# Nanobody variants against ribosomal protein mL53

## The starting interface

The starting design was a nanobody (VHH) modelled against large ribosomal subunit protein mL53 from Mucoromycota, with its CDR3 loop lying along a target strand. All structures and outcomes described here were computed, and none was measured.

Target sequence: MLKYINKVDIKFAPFSPSAKSSRLFLARIMTDKARLANPNAIINTTVLSDPNEDPVINIIYRDGKKLYLRPGNKNIDEVLYIVNKYLRRLKEEDDFAV

Starting binder sequence: EVQLVESGGGVVQPGRSLRLSCAASGFTFRNYAMHWVRQAPGKGLEWIGNIFSEETTDYNPSLKSLVTISRDDSTNTLYLQMNSLRAEDTAIYYCAKTKEEYILLPPDPSDLYWGKGTLVTVSS

The two are predicted to dock like this:
């Protein structure tokens, strides 16, 4: 996952019901395996103090494109699908660019 | 049904400032990124910038010093503040909404719902 990602910014209120997929996404990208795939990827987390404030996931991909995502009404599988959709395009373009 | 209604256009002298408004309805405004895009007569579309939240904005680098995008989620209103207007800023200005609650930037025009536009003419 992190191979094609330069930066991940995650904002959430840890105890909010809407923050579950954000916590799970963070846990997925903070594994040793994920970090070894790209040790230089920047992962920032902002803890929101207001539980009514919606969580946000922002990603900068390796080619400089930006994804802004509101994960509060999405489960972890939906979040991963959205994030990985563009990654598949980056991989395909690299494989066929030459 | 999504409705985006721009206002605040008109004739303005060079060097002056202008603020455009976009009244939004038919969706939960605070959940969606909003955009300003313009089209000069006989030219292609030029993306001005986006606002994902009150604190998260991205601008076309060539316009960043001249424009400010803001939003008021309590009134479902998007704003474009333009300063030091020049004749080359004459265009139709469009308010646009992302189709999804996520957006990949820079946006593809087909990923947006478009307003009807408001004409700004900069002329002395």
């Amino acid at each position: 996952m992190l191979k094609y990602i330069n930066k991940v910014d995650i904002k959430f209120a840890p105890f909010s019901p809407s923050a579950k997929s954000s916590r799970l996404f963070l846990a997925r990208i903070m594994t040793d395996k994920a970090r070894l795939a790209n040790p230089n990827a920047i992962i920032n987390t902002t803890v929101l103090s207001d539980p009514n404030e919606d969580p946000v996931i922002n990603i900068i991909y390796r080619d400089g494109k930006k994804l802004y995502l509101r994960p509060g009404n999405k489960n972890i599988d939906e979040v991963l699908y959205i994030v990985n959709k563009y990654l598949r395009r980056l991989k395909e373009e690299d494989d066929f660019a030459v | 049904e999504v409705q985006l209604v721009e206002s605040g256009g008109g004739v303005v002298q060079p060097g002056r400032s202008l603020r455009l408004s976009c009244a939004a309805s038919g969706f939960t405004f605070r959940n969606y990124a909003m955009h300003w895009v313009r089209q000069a007569p006989g030219k292609g579309l030029e993306w001005i910038g986006n606002i994902f939240s009150e604190e998260t904005t991205d601008y076309n680098p060539s316009l960043k010093s001249l424009v400010t995008i803001s939003r008021d989620d309590s009134t479902n209103t998007l704003y474009l503040q333009m300063n030091s207007l020049r004749a080359e800023d004459t265009a139709i200005y469009y308010c646009a909404k992302t189709k999804e609650e996520y957006i990949l930037l820079p946006p593809d025009p087909s990923d947006l719902y478009w307003g009807k536009g408001t004409l700004v003419t900069v002329s002395s």

Numbering is sequential along each chain and follows no antibody scheme. Residues belong to the binder unless assigned to the target.

The backbones of Glu101, Ile103 and Leu105 paired with those of target Arg70, Tyr68 and Lys66, respectively. Between them, Tyr102 and Leu104 packed against the strand and reached target helix residues Ile82 and Tyr86. In CDR2, Phe52, Thr56 and Asp58 gathered around target Tyr68, while CDR1 hydrogen-bonded to target Arg70. Each round mutated the incumbent, the best design so far, and was judged against it.

## CDR3 and target Lys66

Once Leu105Phe was introduced, the predicted interaction weakened. Leucine had made a backbone hydrogen bond to target Lys66 and rested against target Tyr68. The variant could not be placed reliably, so a poor fit of the larger ring remained conjecture.

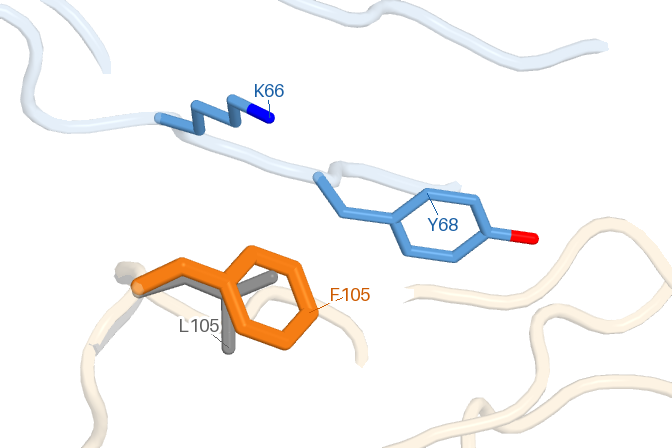
Leu105Phe is shown beside target Lys66 and Tyr68, with the old side chain gray, the new one orange and target residues blue. Dashes in these pictures mark polar contacts in a single prediction; a bond that most other predictions lack is treated as absent in the text.

Predicted affinity after Leu105Gly was reduced. Glycine removed the side chain that had met target Tyr68 and may have loosened the loop, but no dependable bound model emerged to support this.

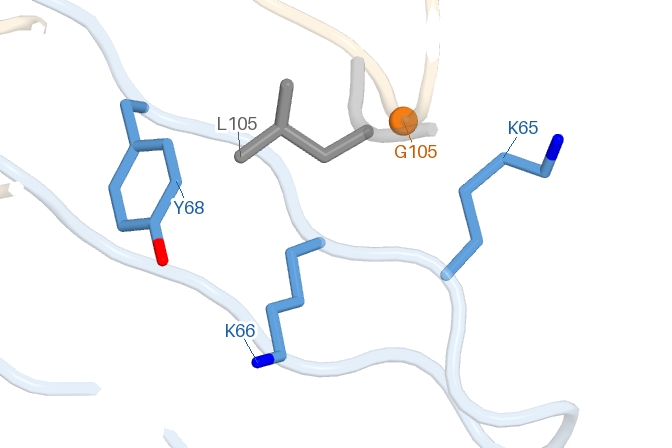
Leu105Gly is shown with target Lys65, Lys66 and Tyr68.

## CDR1 and CDR2 near target Arg70

The variant combining Tyr32Lys and Phe52Met showed roughly unchanged predicted binding, and the starting design remained the incumbent. Tyr32 had only grazed target Arg70, and lysine found no consistent partner. Met52 still lay against target Tyr68 and Arg70, but lacked phenylalanine's backbone hydrogen bond to the latter and its contacts with target Val56 and Leu69. The contacts did not explain why these losses cost so little.

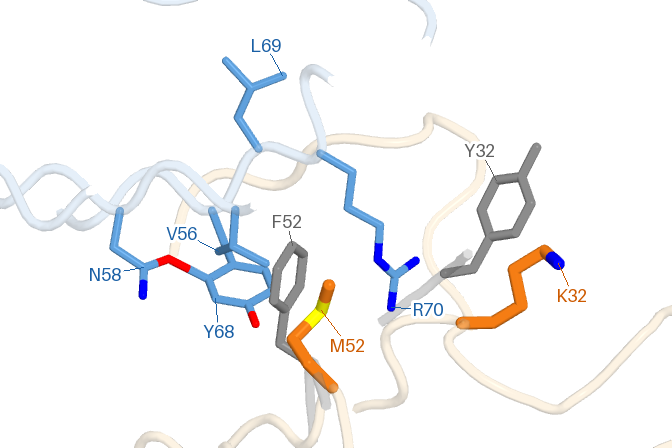
Phe52Met and Tyr32Lys are shown with target Val56, Asn58, Tyr68, Leu69 and Arg70.

## CDR3 along the target strand and helix

In mutant Ile103Val, predicted binding was greatly enhanced, and this design became the incumbent. Both residues paired with the backbone of target Tyr68 and packed against that residue, while Tyr102 lost a hydrogen bond to target Lys85. Valine, equally β-branched but one carbon smaller, may have fitted more easily, although the contacts revealed no clear cause.

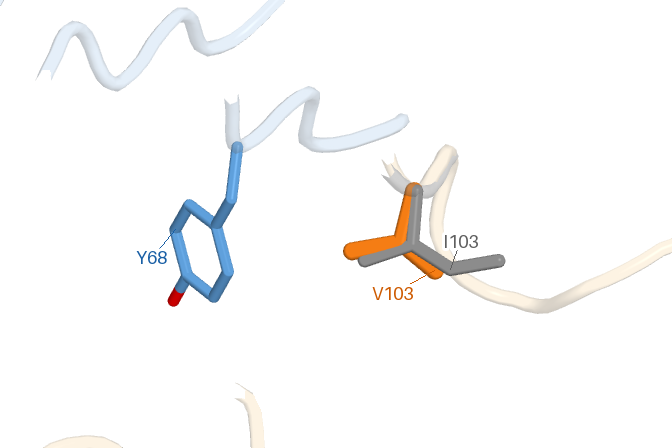
Ile103Val is shown beside target Tyr68.

An acidic mutation, Leu105Glu, sharply weakened modelled binding. Glutamate retained the backbone bond, packed against target Lys66 and Tyr68, and added a hydrogen bond to the latter. However, Asp58 lost its packing with target Tyr68, as did Leu104 with target Tyr61. The cost of partly burying a charge may have outweighed the added contacts.

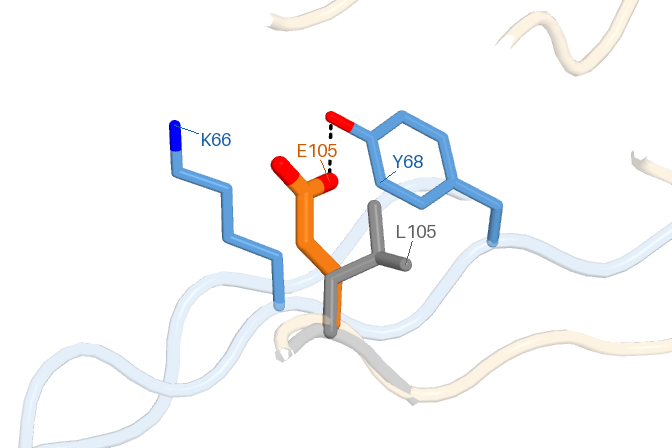
Leu105Glu is shown with target Lys66 and Tyr68.

Once Tyr102Met was introduced, the computed interaction weakened greatly. Methionine touched target Leu67, Leu69 and Ile82, just as tyrosine had. Elsewhere, Glu101 gained hydrogen bonds while Asn31 and Pro106 lost theirs. A flexible chain plausibly covered this hydrophobic patch less well than a broad, rigid ring.

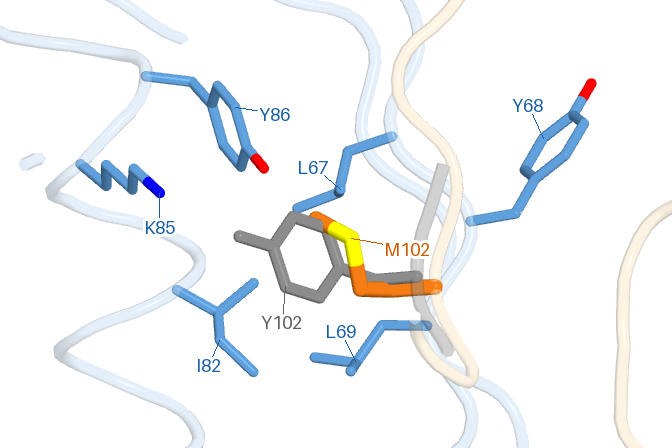
Tyr102Met is shown with target residues including Leu67, Leu69 and Ile82.

Predicted affinity after Tyr102Leu with Leu105Asp was much reduced. The pair removed the ring from the same patch and put a charge at a position that had met target Tyr68. No reliable complex was obtained, and the loss could not be divided between the mutations.

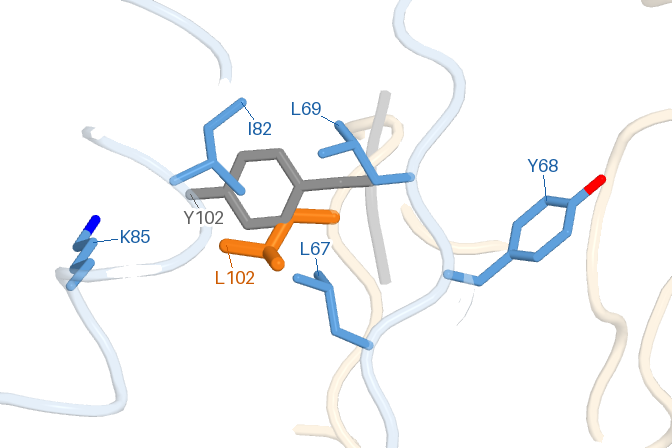
Tyr102Leu is shown with target Leu67, Tyr68, Leu69, Ile82 and Lys85.

## CDR2 around target Tyr68

The Asp58Met variant showed far weaker predicted binding. Aspartate had formed a salt bridge with target Lys66, and had both hydrogen-bonded to and packed against target Tyr68. Methionine merely leaned on the lysine. New hydrogen bonds from Ser53 and Glu54 apparently did not compensate.

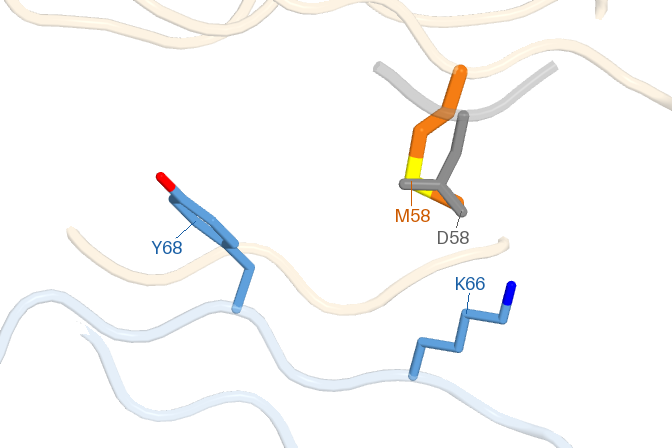
Asp58Met is shown with target Lys66 and Tyr68.

In mutant Asp58Trp, modelled binding was diminished. Tryptophan lay against target Tyr68 but reproduced neither polar interaction, suggesting that aromatic bulk could not replace the carboxylate.

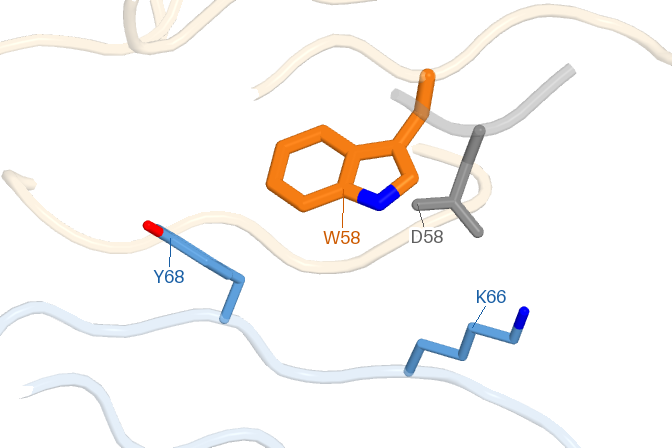
Asp58Trp is shown with target Lys66 and Tyr68.

An aliphatic mutation, Asp58Leu, greatly weakened predicted binding. Leucine resembles aspartate in shape, yet it kept only the packing with target Tyr68, which pointed to charge and hydrogen bonding as the needs of this site. With all three replacements, Phe52 also lost its contact with target Leu69 and its hydrogen bond to target Arg70.

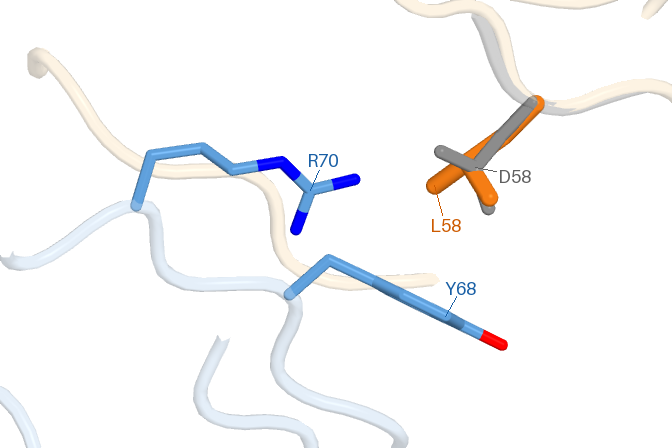
Asp58Leu is shown near target Tyr68 and Arg70, with the old binder overlaid on the new pose.

Once Phe52Trp and Pro106Trp were introduced together, the predicted interaction weakened sharply. Trp52 preserved phenylalanine's contacts, whereas Trp106 only brushed target Lys65, to which proline had made a backbone hydrogen bond. Losing that bond and proline's rigidity was a possible cause, but neither mutation was tested alone. The Ile103Val design remained the incumbent.

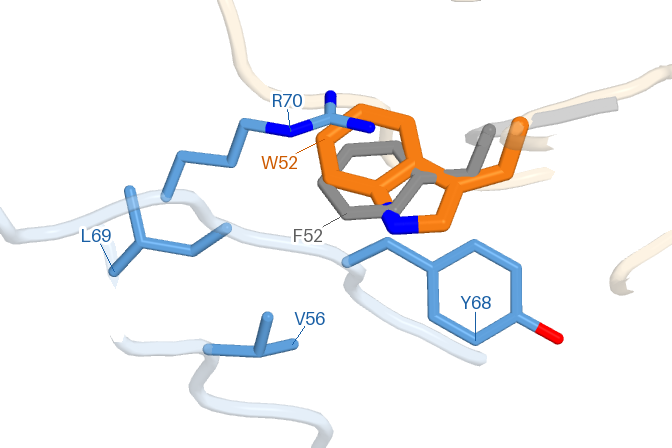
Phe52Trp is shown with target Val56, Tyr68, Leu69 and Arg70.

## Contacts with target Lys74 and Val56

Predicted affinity after Glu101Asp was improved, and the mutation was carried forward. Both acids formed a salt bridge with target Lys74. The shorter side chain may have given up less freedom in making it, though the unchanged contacts did not settle this.

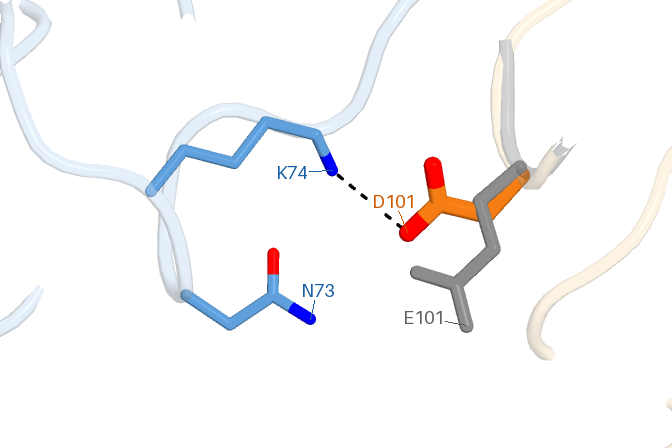
Glu101Asp is shown with target Asn73 and Lys74.

The variant combining Ser53Asn and Thr56Met showed improved predicted binding and became the incumbent. Threonine had touched only target Tyr68; methionine also reached target Val56, as Phe52 now did again. Position 53 exchanged a marginal contact with target Arg70 for one with target Val56. Wider hydrophobic coverage was a plausible explanation, but the two contributions were not separated.

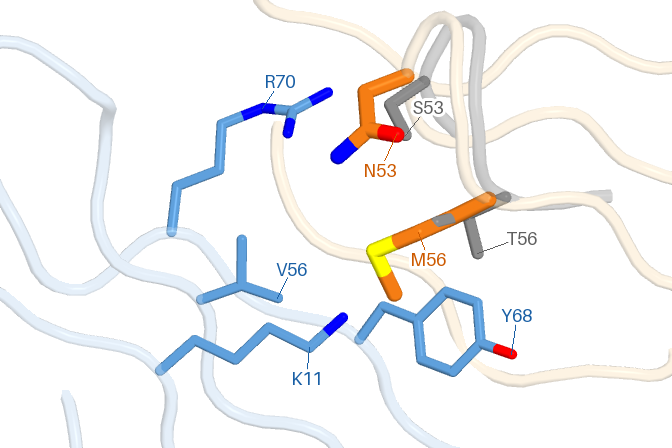
Thr56Met and Ser53Asn are shown with target Lys11, Val56, Tyr68 and Arg70.

## CDR3 from target Lys66 to Lys74

In mutant Leu105Arg, computed binding was greatly diminished. Arginine kept the backbone bond to target Lys66 and added packing against it, bringing two positive residues together. Asp108 gained a salt bridge with target Arg89, but Arg30 lost one with target Asp54, and Phe52 lost contact with target Val56 and Leu69. Charge of either sign seemed ill suited to position 105.

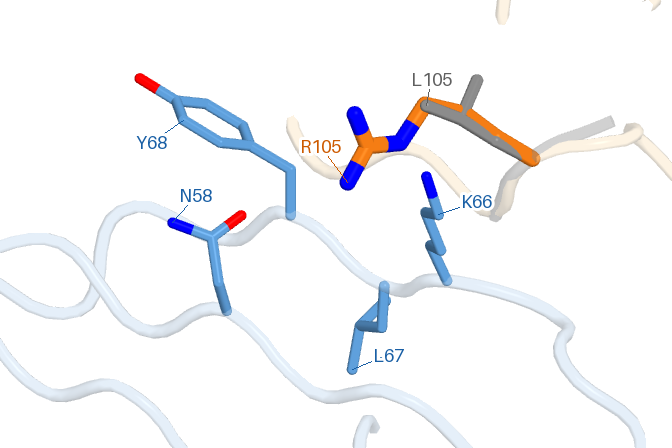
Leu105Arg is shown with target Asn58, Lys66, Leu67 and Tyr68.

A reversion, Val103Ile, weakened predicted binding. Isoleucine retained the backbone bond to target Tyr68 but lost valine's packing there, and Pro106 lost its hydrogen bond to target Lys65. The smaller residue was thus preferred in two backgrounds, consistent with limited room.

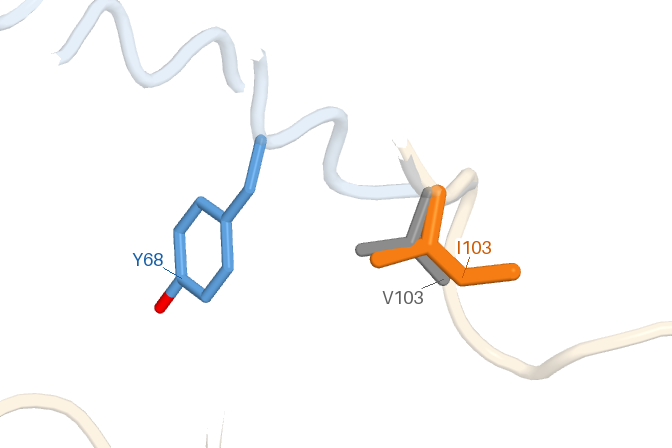
Val103Ile is shown beside target Tyr68.

Once Asp101Arg was introduced, the modelled interaction weakened greatly. The salt bridge with target Lys74 gave way to glancing contacts with target Leu69, Arg70, Asn73 and Lys74, and Arg30 lost its bridge to target Asp54. The reversed charge was probably repelled by this basic loop.

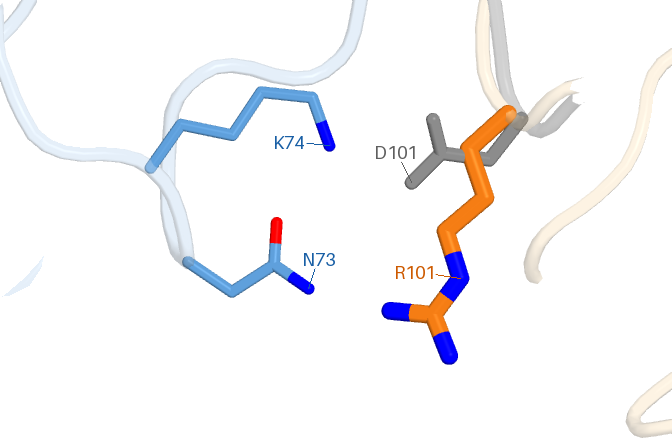
Asp101Arg is shown with target Asn73 and Lys74.

## The whole interface

The best design carried Ser53Asn, Thr56Met, Glu101Asp and Ile103Val. It ranked far above the start in predicted binding, and its interface was modelled with confidence.

Final binder sequence: EVQLVESGGGVVQPGRSLRLSCAASGFTFRNYAMHWVRQAPGKGLEWIGNIFNEEMTDYNPSLKSLVTISRDDSTNTLYLQMNSLRAEDTAIYYCAKTKEDYVLLPPDPSDLYWGKGTLVTVSS

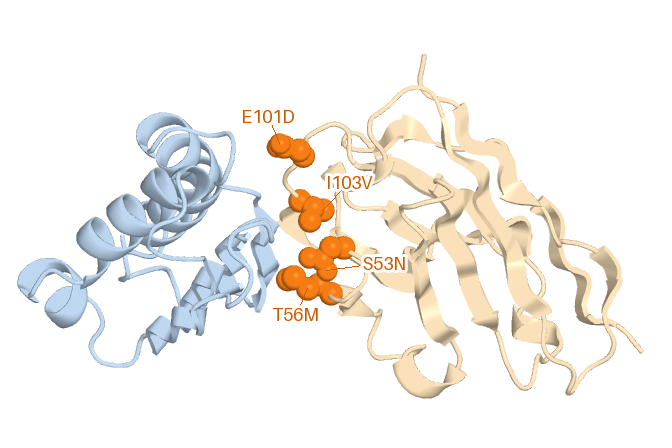
The final complex is shown with the target pale blue, the binder pale orange and side chains that differ from the start as orange spheres.

Overall, the predictions favored a CDR3 backbone paired with target Lys66 and Tyr68, carrying compact valine at position 103 and leucine at 105. They favored aromatic Tyr102 on the hydrophobic patch between strand and helix, where Leu104, which was never varied, also packed. Short acids at 58 and 101 suited target Lys66 and Lys74, respectively. Hydrophobic side chains at 52 and 56 covered target Val56 and Tyr68, although Met56 was introduced only alongside Asn53.

The changes to avoid, according to the predictions, were hydrophobic replacements for Asp58, a positive charge at 101, loss of the ring at 102, isoleucine at 103, glycine, phenylalanine or a charge at 105, and paired tryptophans at 52 and 106.